Scientist: The site on our target, a DUF3617 domain-containing protein from Erythrobacteraceae, is mostly β-strand, with aromatic and aliphatic side chains lying among glutamines, arginines and glycines. A binder has to cover the greasy patches while satisfying the polar groups between them.

The target sequence is: MRAVAIGSFAAAATLWLSAPVVAQGNGLAMLGTLAKGEWTIKERGGVPDRKICVKSGAELIQLQHRGNGCNQFVVEDGAARVTVQYTCQGNGYGRTSIRRETGTLVQLESQGIHDGMPFQLVAEARRTGNC

The starting 78-residue minibinder is: NLERITDNFLYLKSRGYDIGVDFEGNIVFLVLLDKDSNPVLEKRVIREEEISEEELEEIIDEFLKMAEEKIDELEAQQ

Backbone model:
């Protein structure tokens, strides 16, 4: 027991593995729970509705930065909410938070810089049809 | 100091650059955009607890110093 005591107490710090998980890989499992199909994006502020096809759910992350060439960093990856920061060559950056209300309804908040101008997007997205 | 931070922001913008500062409680994201809106410097600070206003100002101030150095490097390559 004495030969083990040294290792036991140094290793006992393992009790606090209560936060053992560093998110690895893609994550964002909540987005995969969203129904596939055509979604209507209702933006605050009198902006006309948008429609997009949702397949993986990741299509909702970069609504202001349509197109490719962005790198993403996952800030929050929960069952009810995800938050993703992203940067785009030649097109600025954004941060998007998506909160799941149901498999067919989410609340979106996004902000950043697009075309050299700050933007803020607050929207409700709902599945309204088939693609 | 907020006034000094603001003056530095305006100075870098006058040189044609943009700086984005985005924070939520325990997380700060900072990015320097060049004249073509490319991200050329990024910094994330993530804490276990909420970041105080004082720490946020320190983070921004340090990033502004890094940004000016980066800009000087980029312009020297021209």
């Amino acid at each position: 027991m004495r030969a083990v005591a040294i290792g036991s107490f140094a290793a006992a710090a393992t009790l606090w593995l209560s936060a053992p998980v560093v998110a690895q890989g893609n994550g964002l499992a909540m987005l995969g729970t969203l129904a596939k199909g055509e979604w209507t994006i209702k933006e605050r502020g009198g902006v006309p509705d948008r429609k997009i096809c949702v397949k993986s759910g990741a299509e909702l992350i970069q609504l202001q930065h349509r197109g490719n060439g962005c790198n993403q960093f996952v800030v929050e990856d929960g069952a009810a909410r995800v938050t993703v920061q992203y940067t785009c060559q030649g097109n600025g950056y954004g941060r998007t938070s998506i909160r799941r209300e149901t498999g067919t309804l989410v609340q979106l908040e996004s902000q950043g810089i697009h075309d050299g101008m700050p933007f803020q997007l607050v929207a409700e997205a709902r599945r309204t049809g088939n693609c | 100091n907020l006034e000094r931070i603001t003056d530095n922001f305006l100075y870098l913008k006058s040189r044609g650059y943009d700086i984005g500062v985005d924070f939520e409680g325990n997380i700060v994201f900072l990015v320097l955009l060049d004249k073509d809106s490319n991200p050329v410097l990024e910094k994330r600070v993530i804490r276990e607890e909420e970041i105080s206003e004082e720490e946020l100002e320190e983070i921004i101030d340090e990033f502004l110093k890094m940004a000016e150095e980066k800009i000087d490097e980029l312009e020297a390559q021209q």

How do they meet?

Colleague: In the model, the binder's strands lie across target Phe73, Tyr93, Arg95 and Ile113, while a binder loop hydrogen-bonds to the backbone of target Gly90, Asn91 and Gly92. Every structure and effect on binding here is computed, not measured. Each variant applies its swaps to the running best, initially the starting binder.

Scientist: If I leave Ile27Phe + Leu33Tyr off the panel, do I miss a better binder?

Colleague: No, predicted binding declines. Binder Ile27 rests on target Val75, and binder Leu33 on target Gly92 and Ile113. Aromatic rings may be too bulky there, but the variant cannot be placed reliably on the target, so its contacts are unknown.

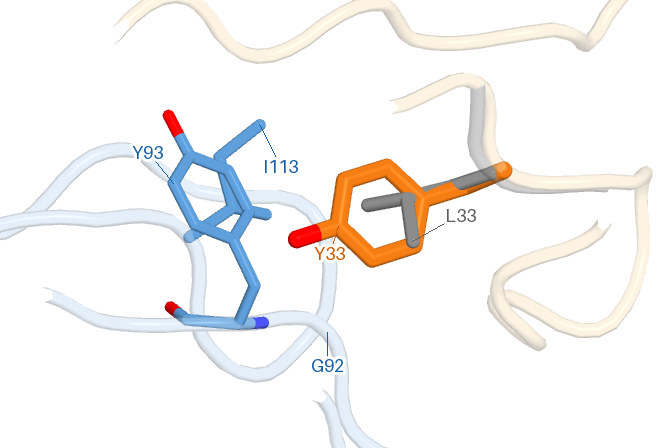
Leu33Tyr overlaid on the earlier pose near target Gly92, Tyr93 and Ile113, with the old side chain gray, the new one orange and target residues blue. In every panel, a dashed line is a polar contact in that particular model; the text follows the consensus of the predictions, so the two can differ.

Scientist: I'm deciding whether to order Leu33Phe + Asp36His. Does it bind better or worse than the running best?

Colleague: Worse, by prediction. Binder Leu33 again gives way to a ring, while Asp36, in the loop, only grazes target Gly90. With no dependable pose, I can only suspect the leucine swap, since it disturbs more existing packing.

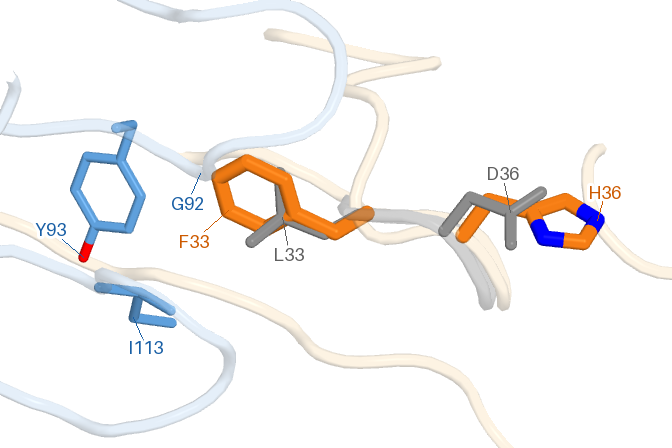
Leu33Phe + Asp36His overlaid on the earlier pose, with target Gly92, Tyr93 and Ile113.

Scientist: Is Glu24Met + Pro39Met expected to keep, gain or lose binding?

Colleague: It is expected to lose binding. Binder Glu24 forms a salt bridge with target Arg95, which neutral methionine cannot do. Binder Pro39 sits against target Thr87 and Gln89 and probably stiffens its loop. Either loss could matter, and the variant's placement is uncertain.

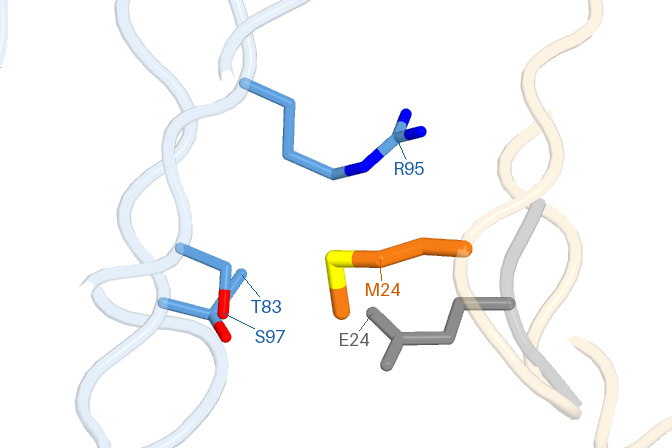
Glu24Met with target Thr83, Arg95 and Ser97.

Scientist: If we introduce Leu33Ala + Pro39Val, should the binder improve?

Colleague: No, expect a decline. No trustworthy pose emerges, but alanine is probably too short to cover target Gly92 and Ile113 as leucine does. Valine keeps binder position 39 nonpolar while giving up proline's backbone constraint.

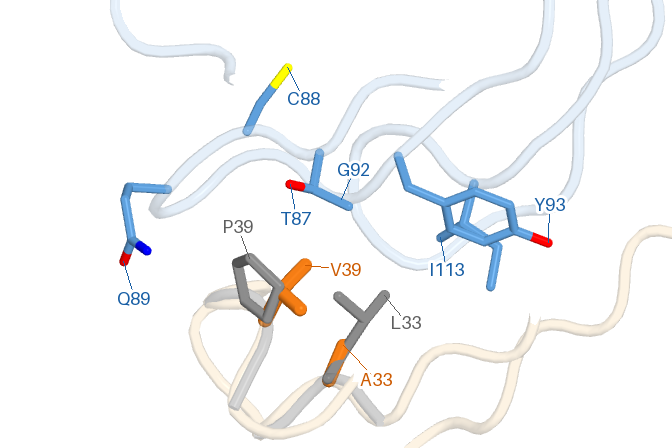
Leu33Ala + Pro39Val overlaid on the earlier pose, with target Thr87, Gln89, Gly92 and Ile113.

Scientist: What consequence does Ser37His + Glu42Tyr have?

Colleague: Predicted binding becomes weaker. Binder Ser37 pairs its backbone with target Gly90 through Gly92, and binder Glu42 hydrogen-bonds to target Thr87. Larger rings might obstruct this close approach, though the new arrangement is unresolved.

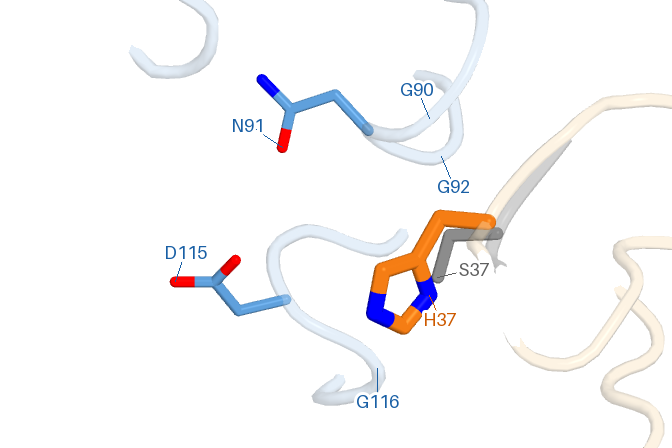
Ser37His overlaid on the earlier pose, with target Gly90, Asn91 and Gly92.

Scientist: Does Asn38Thr + Pro39Asn leave binding unchanged?

Colleague: No, computed binding goes down. Binder Asn38 hydrogen-bonds to the backbone of target Gly90, beside the proline's packing site. Replacing both neighbours may reshape the loop, but the modelled complex is too uncertain to show it.

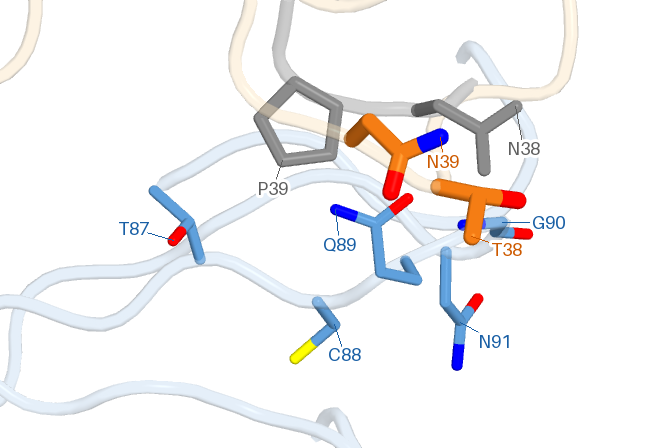
Asn38Thr + Pro39Asn overlaid on the earlier pose, with target Thr87, Gln89 and Gly90.

Scientist: Would dropping Glu24Asp + Leu33Arg mean missing a better binder?

Colleague: No, predicted binding declines. Aspartate keeps the charge but has less reach toward target Arg95, and arginine brings a charge to the nonpolar contact with target Ile113. Both explanations are inferences, as the variant has no reliable placement.

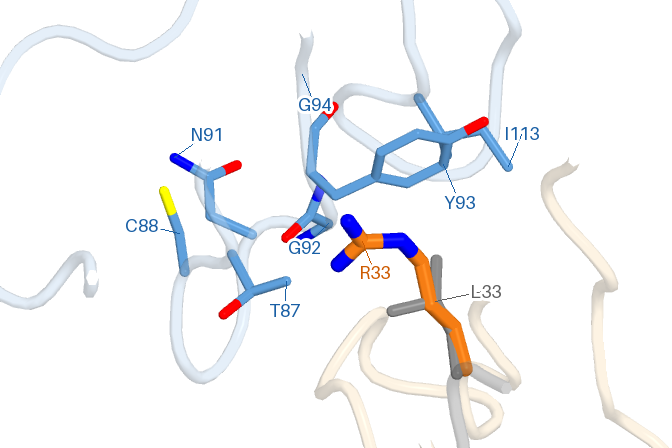
Leu33Arg overlaid on the earlier pose, with target Gly92, Tyr93 and Ile113.

Scientist: Does Asp18Glu + Asn38Asp + Ile46Thr bind better or worse than the running best?

Colleague: Worse, the model says. Binder Asp18 lies against target Ile113, and binder Ile46 against target Phe73, where threonine offers less nonpolar surface. Aspartate at binder position 38 lacks the amide that can donate a hydrogen bond to target Gly90. Without a credible pose, I cannot separate these effects.

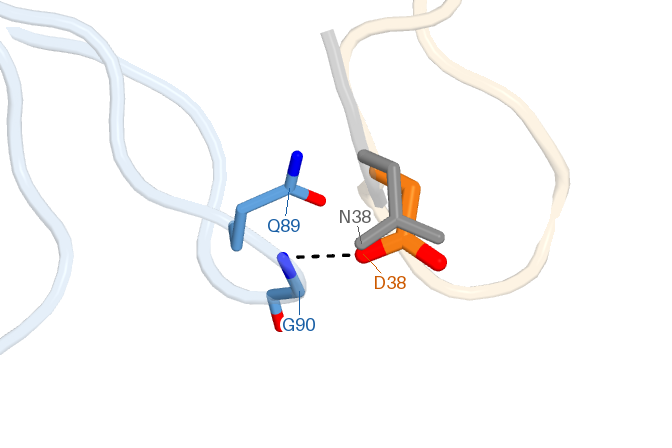
Asn38Asp with target Gln89 and Gly90.

Scientist: Should Asn38Ser + Glu42Gln keep, gain or lose binding?

Colleague: It is predicted to gain, and becomes the running best. Serine preserves the hydrogen bond to target Gly90, while glutamine loses the one to target Thr87. Binder Glu24 adds a salt bridge to target Arg81, and binder Ser37 trades packing on target Gly90 and Asn91 for a hydrogen bond to the Gly92 backbone. These polar gains may explain it, but neither swap alone earns the credit.

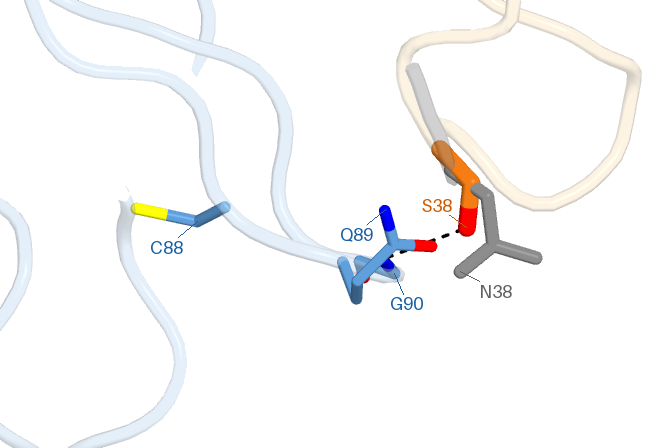
Asn38Ser with target Cys88, Gln89 and Gly90.

Scientist: If we add Asp36Lys + Lys65Glu, should we expect improvement?

Colleague: Yes, improvement is expected, and both swaps carry forward. Binder position 36 only skims the target before and after, and position 65, on the helix, makes no lasting contact. The contacts don't explain this gain.

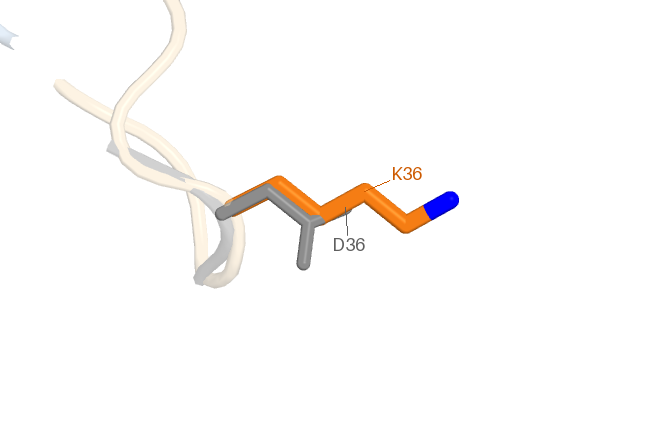
Asp36Lys, with no target residue near enough to draw.

Scientist: What does Val31Ile + Ser38Asn + Glu53Asp do to binding?

Colleague: Modelled binding weakens. Binder position 31 still meets target Tyr93, position 38 keeps its contacts with target Gln89 and Gly90, and position 53 stays off the interface. Binder Ser37 regains packing on target Gly90 and Asn91 and exchanges one hydrogen bond for another. None of that clearly accounts for the decline.

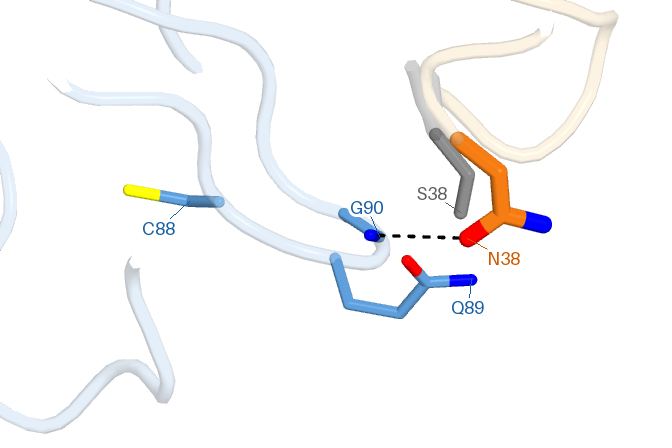
Ser38Asn with target Cys88, Gln89 and Gly90.

Scientist: Is binding unchanged by Lys13Ile + Ser37Gln + Arg44Glu?

Colleague: No, predicted binding falls sharply. Binder Lys13 merely brushes target Gly116, but binder Ser37 holds the loop against the target backbone, and binder Arg44 lies on target Phe73 while hydrogen-bonding to Gln85. Enlarging the serine or replacing the arginine with a shorter acid could be costly, though no convincing pose is available to check.

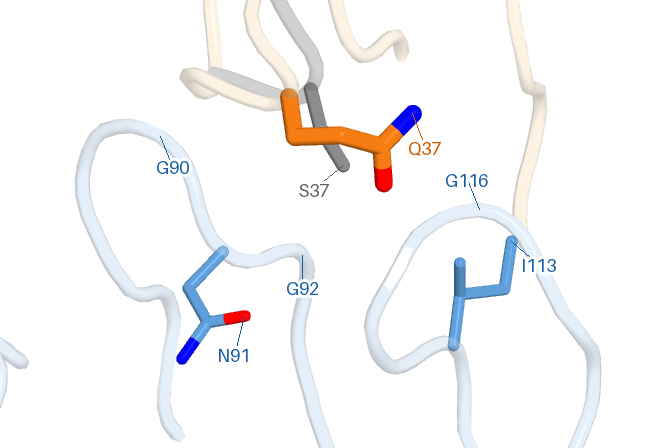
Ser37Gln overlaid on the earlier pose, with target Gly90, Asn91 and Gly92.

Scientist: If I skip Gly20Val + Phe29Gln + Leu33Ser, do I miss a better binder?

Colleague: No, computed binding is far worse. Binder Phe29 covers target Gln85 and Tyr93, so making both it and binder Leu33 polar probably strips away central packing. Valine also adds bulk where binder Gly20 just reaches target Tyr93. Where this variant would sit is unclear.

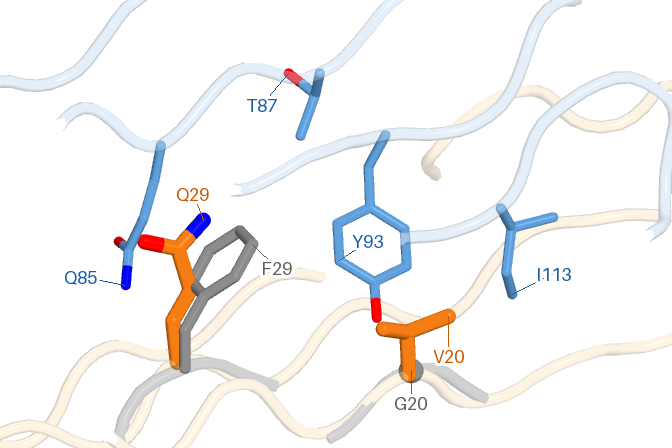
Gly20Val + Phe29Gln overlaid on the earlier pose, with target Gln85, Thr87, Tyr93 and Ile113.

Scientist: I'm considering ordering Ser14Ile + Leu30Phe + Ser38Asn. Is it better or worse than the running best?

Colleague: Far better in predicted binding, and all three swaps carry forward. Binder positions 14 and 30 have no steady target contact before or after. Binder Asn38 keeps the bond to target Gly90 but not serine's packing on Gln89. Elsewhere, binder Ile5 now meets target Pro118, and binder Thr6 packs against and hydrogen-bonds to target Gln111. Binder Asp22 and Ile27 lose their packing on target Gln111 and Val75, respectively, and binder Ser37 loses a bond to target Gly92.

The two strand swaps may adjust the binder's own sheet and bring its first strand into play. That is an inference, and since Ser38Asn also appears in a losing variant, its share is unknown.

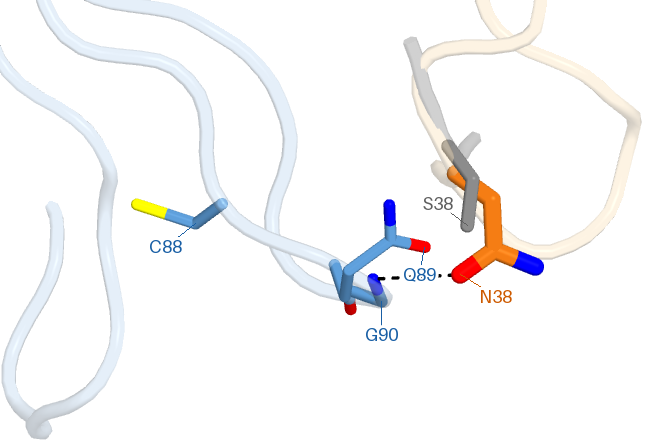
Ser38Asn with target Cys88, Gln89 and Gly90.

Scientist: Is Lys13Glu + Ile27Val + Pro39Thr likely to keep, gain or lose binding?

Colleague: It is predicted to lose binding. Binder Lys13 now hydrogen-bonds to the backbone of target Gly116, and glutamate forfeits that bond. Valine loses a faint touch on target Val75, and threonine fails to reproduce proline's packing on target Thr87 and Gln89. The pose shifts: binder Phe29 gains target Phe73 and Val75, but binder Phe9 leaves target Tyr93 and Ile113. The losses apparently outweigh the gains.

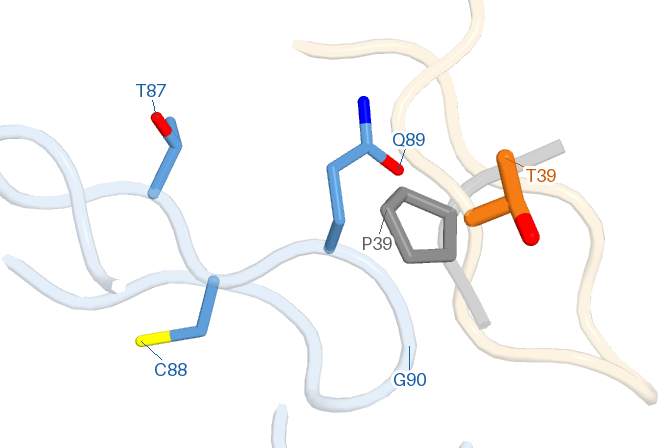
Pro39Thr with target Thr87, Cys88, Gln89 and Gly90.

Scientist: Should we expect Tyr11Phe + Phe29Met to improve the binder?

Colleague: No, expect no meaningful change, so the running best stays. Binder Phe11 still covers target Ile113 and Pro118 but lacks the hydroxyl to bond with Gly116. Methionine keeps target Gln85 and trades Thr87 and Tyr93 for Phe73 and Val75. Binder Thr6 and Phe9 lose some packing, while binder Asn8 gains a backbone hydrogen bond to target Gln111. These changes may roughly cancel.

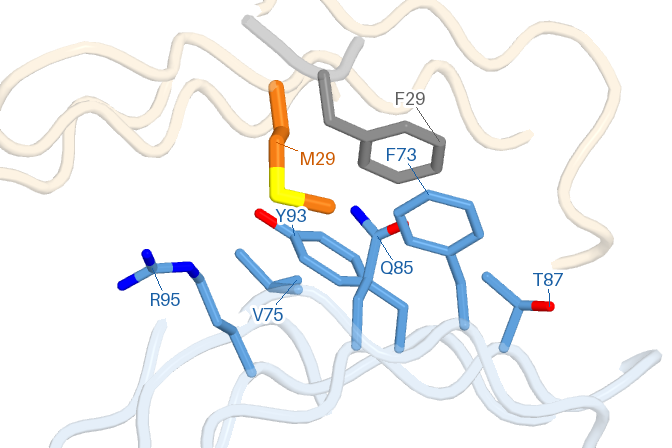
Phe29Met with target Phe73, Val75, Gln85, Thr87 and Tyr93.

Scientist: Does Asn8Asp + Asp18Tyr leave binding unchanged?

Colleague: Yes, predicted binding is about the same, and neither swap is kept. Binder position 8 goes from glancing contact to a salt bridge with target Arg95 and a backbone hydrogen bond to Gln111. Tyrosine keeps target Gly116 but loses Ile113. Binder Thr6 lets go of target Gln111, and binder Phe9 exchanges target Tyr93 for Pro118, so the new salt bridge may simply be offset.

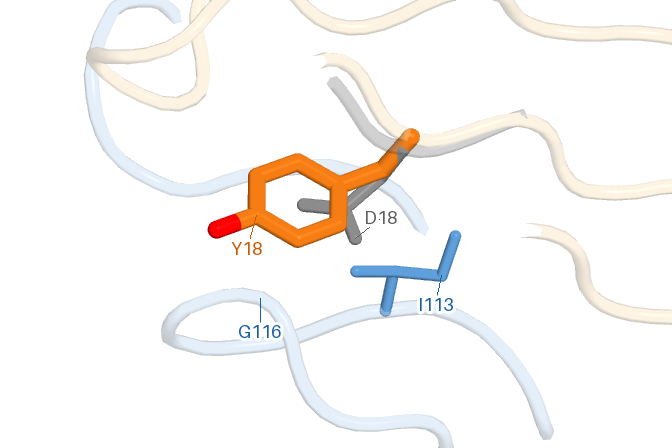
Asp18Tyr with target Ile113 and Gly116.

Scientist: Which design is best overall?

Colleague: The one carrying Ser14Ile + Leu30Phe + Asp36Lys + Glu42Gln + Lys65Glu, with position 38 back to asparagine. Its predicted binding is far better than the starting binder's, and its interface is modelled with confidence.

Its sequence is: NLERITDNFLYLKIRGYDIGVDFEGNIVFFVLLDKKSNPVLQKRVIREEEISEEELEEIIDEFLEMAEEKIDELEAQQ

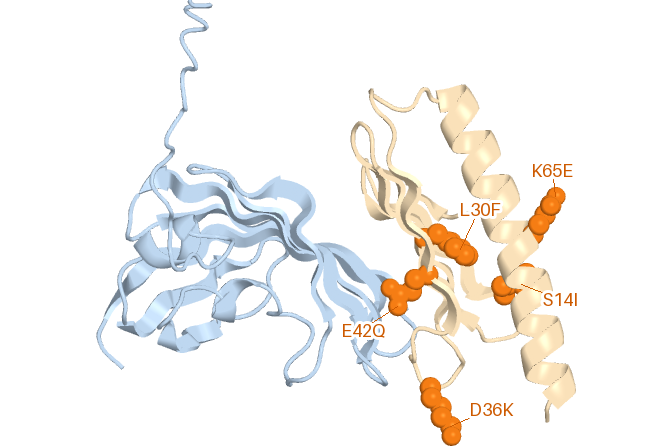
The final complex, with the target pale blue, the binder pale orange and side chains that differ from the start as orange spheres.

Scientist: So what does this target want from a binder?

Colleague: The predictions favor nonpolar cover over target Tyr93, Ile113 and Pro118, supplied by binder Ile5, Phe9, Tyr11, Phe29, Val31 and Leu33. Around that, they favor matched polar groups: acids at binder 22 and 24 for target Arg95, with 24 also reaching Arg81, a hydroxyl at binder 6 for target Gln111, and donors at binder 11 and 13 for the target Gly116 backbone. Binder Arg44 serves both target Phe73 and Gln85. In the binder loop, a small Ser37, asparagine or serine at 38, and Pro39 suit the target stretch from Thr87 to Gly92. Positions outside the interface deserve attention too, since the largest predicted gain includes two of them.

The predictions argue against replacing binder Leu33, Pro39, Ser37 or Glu24, as every variant doing so fares worse. The steepest declines include an acid at binder 44 or polar residues at 29 and 33, whereas methionine at 29 is tolerated alongside Tyr11Phe. Because the swaps always come in groups, each of these preferences remains an inference.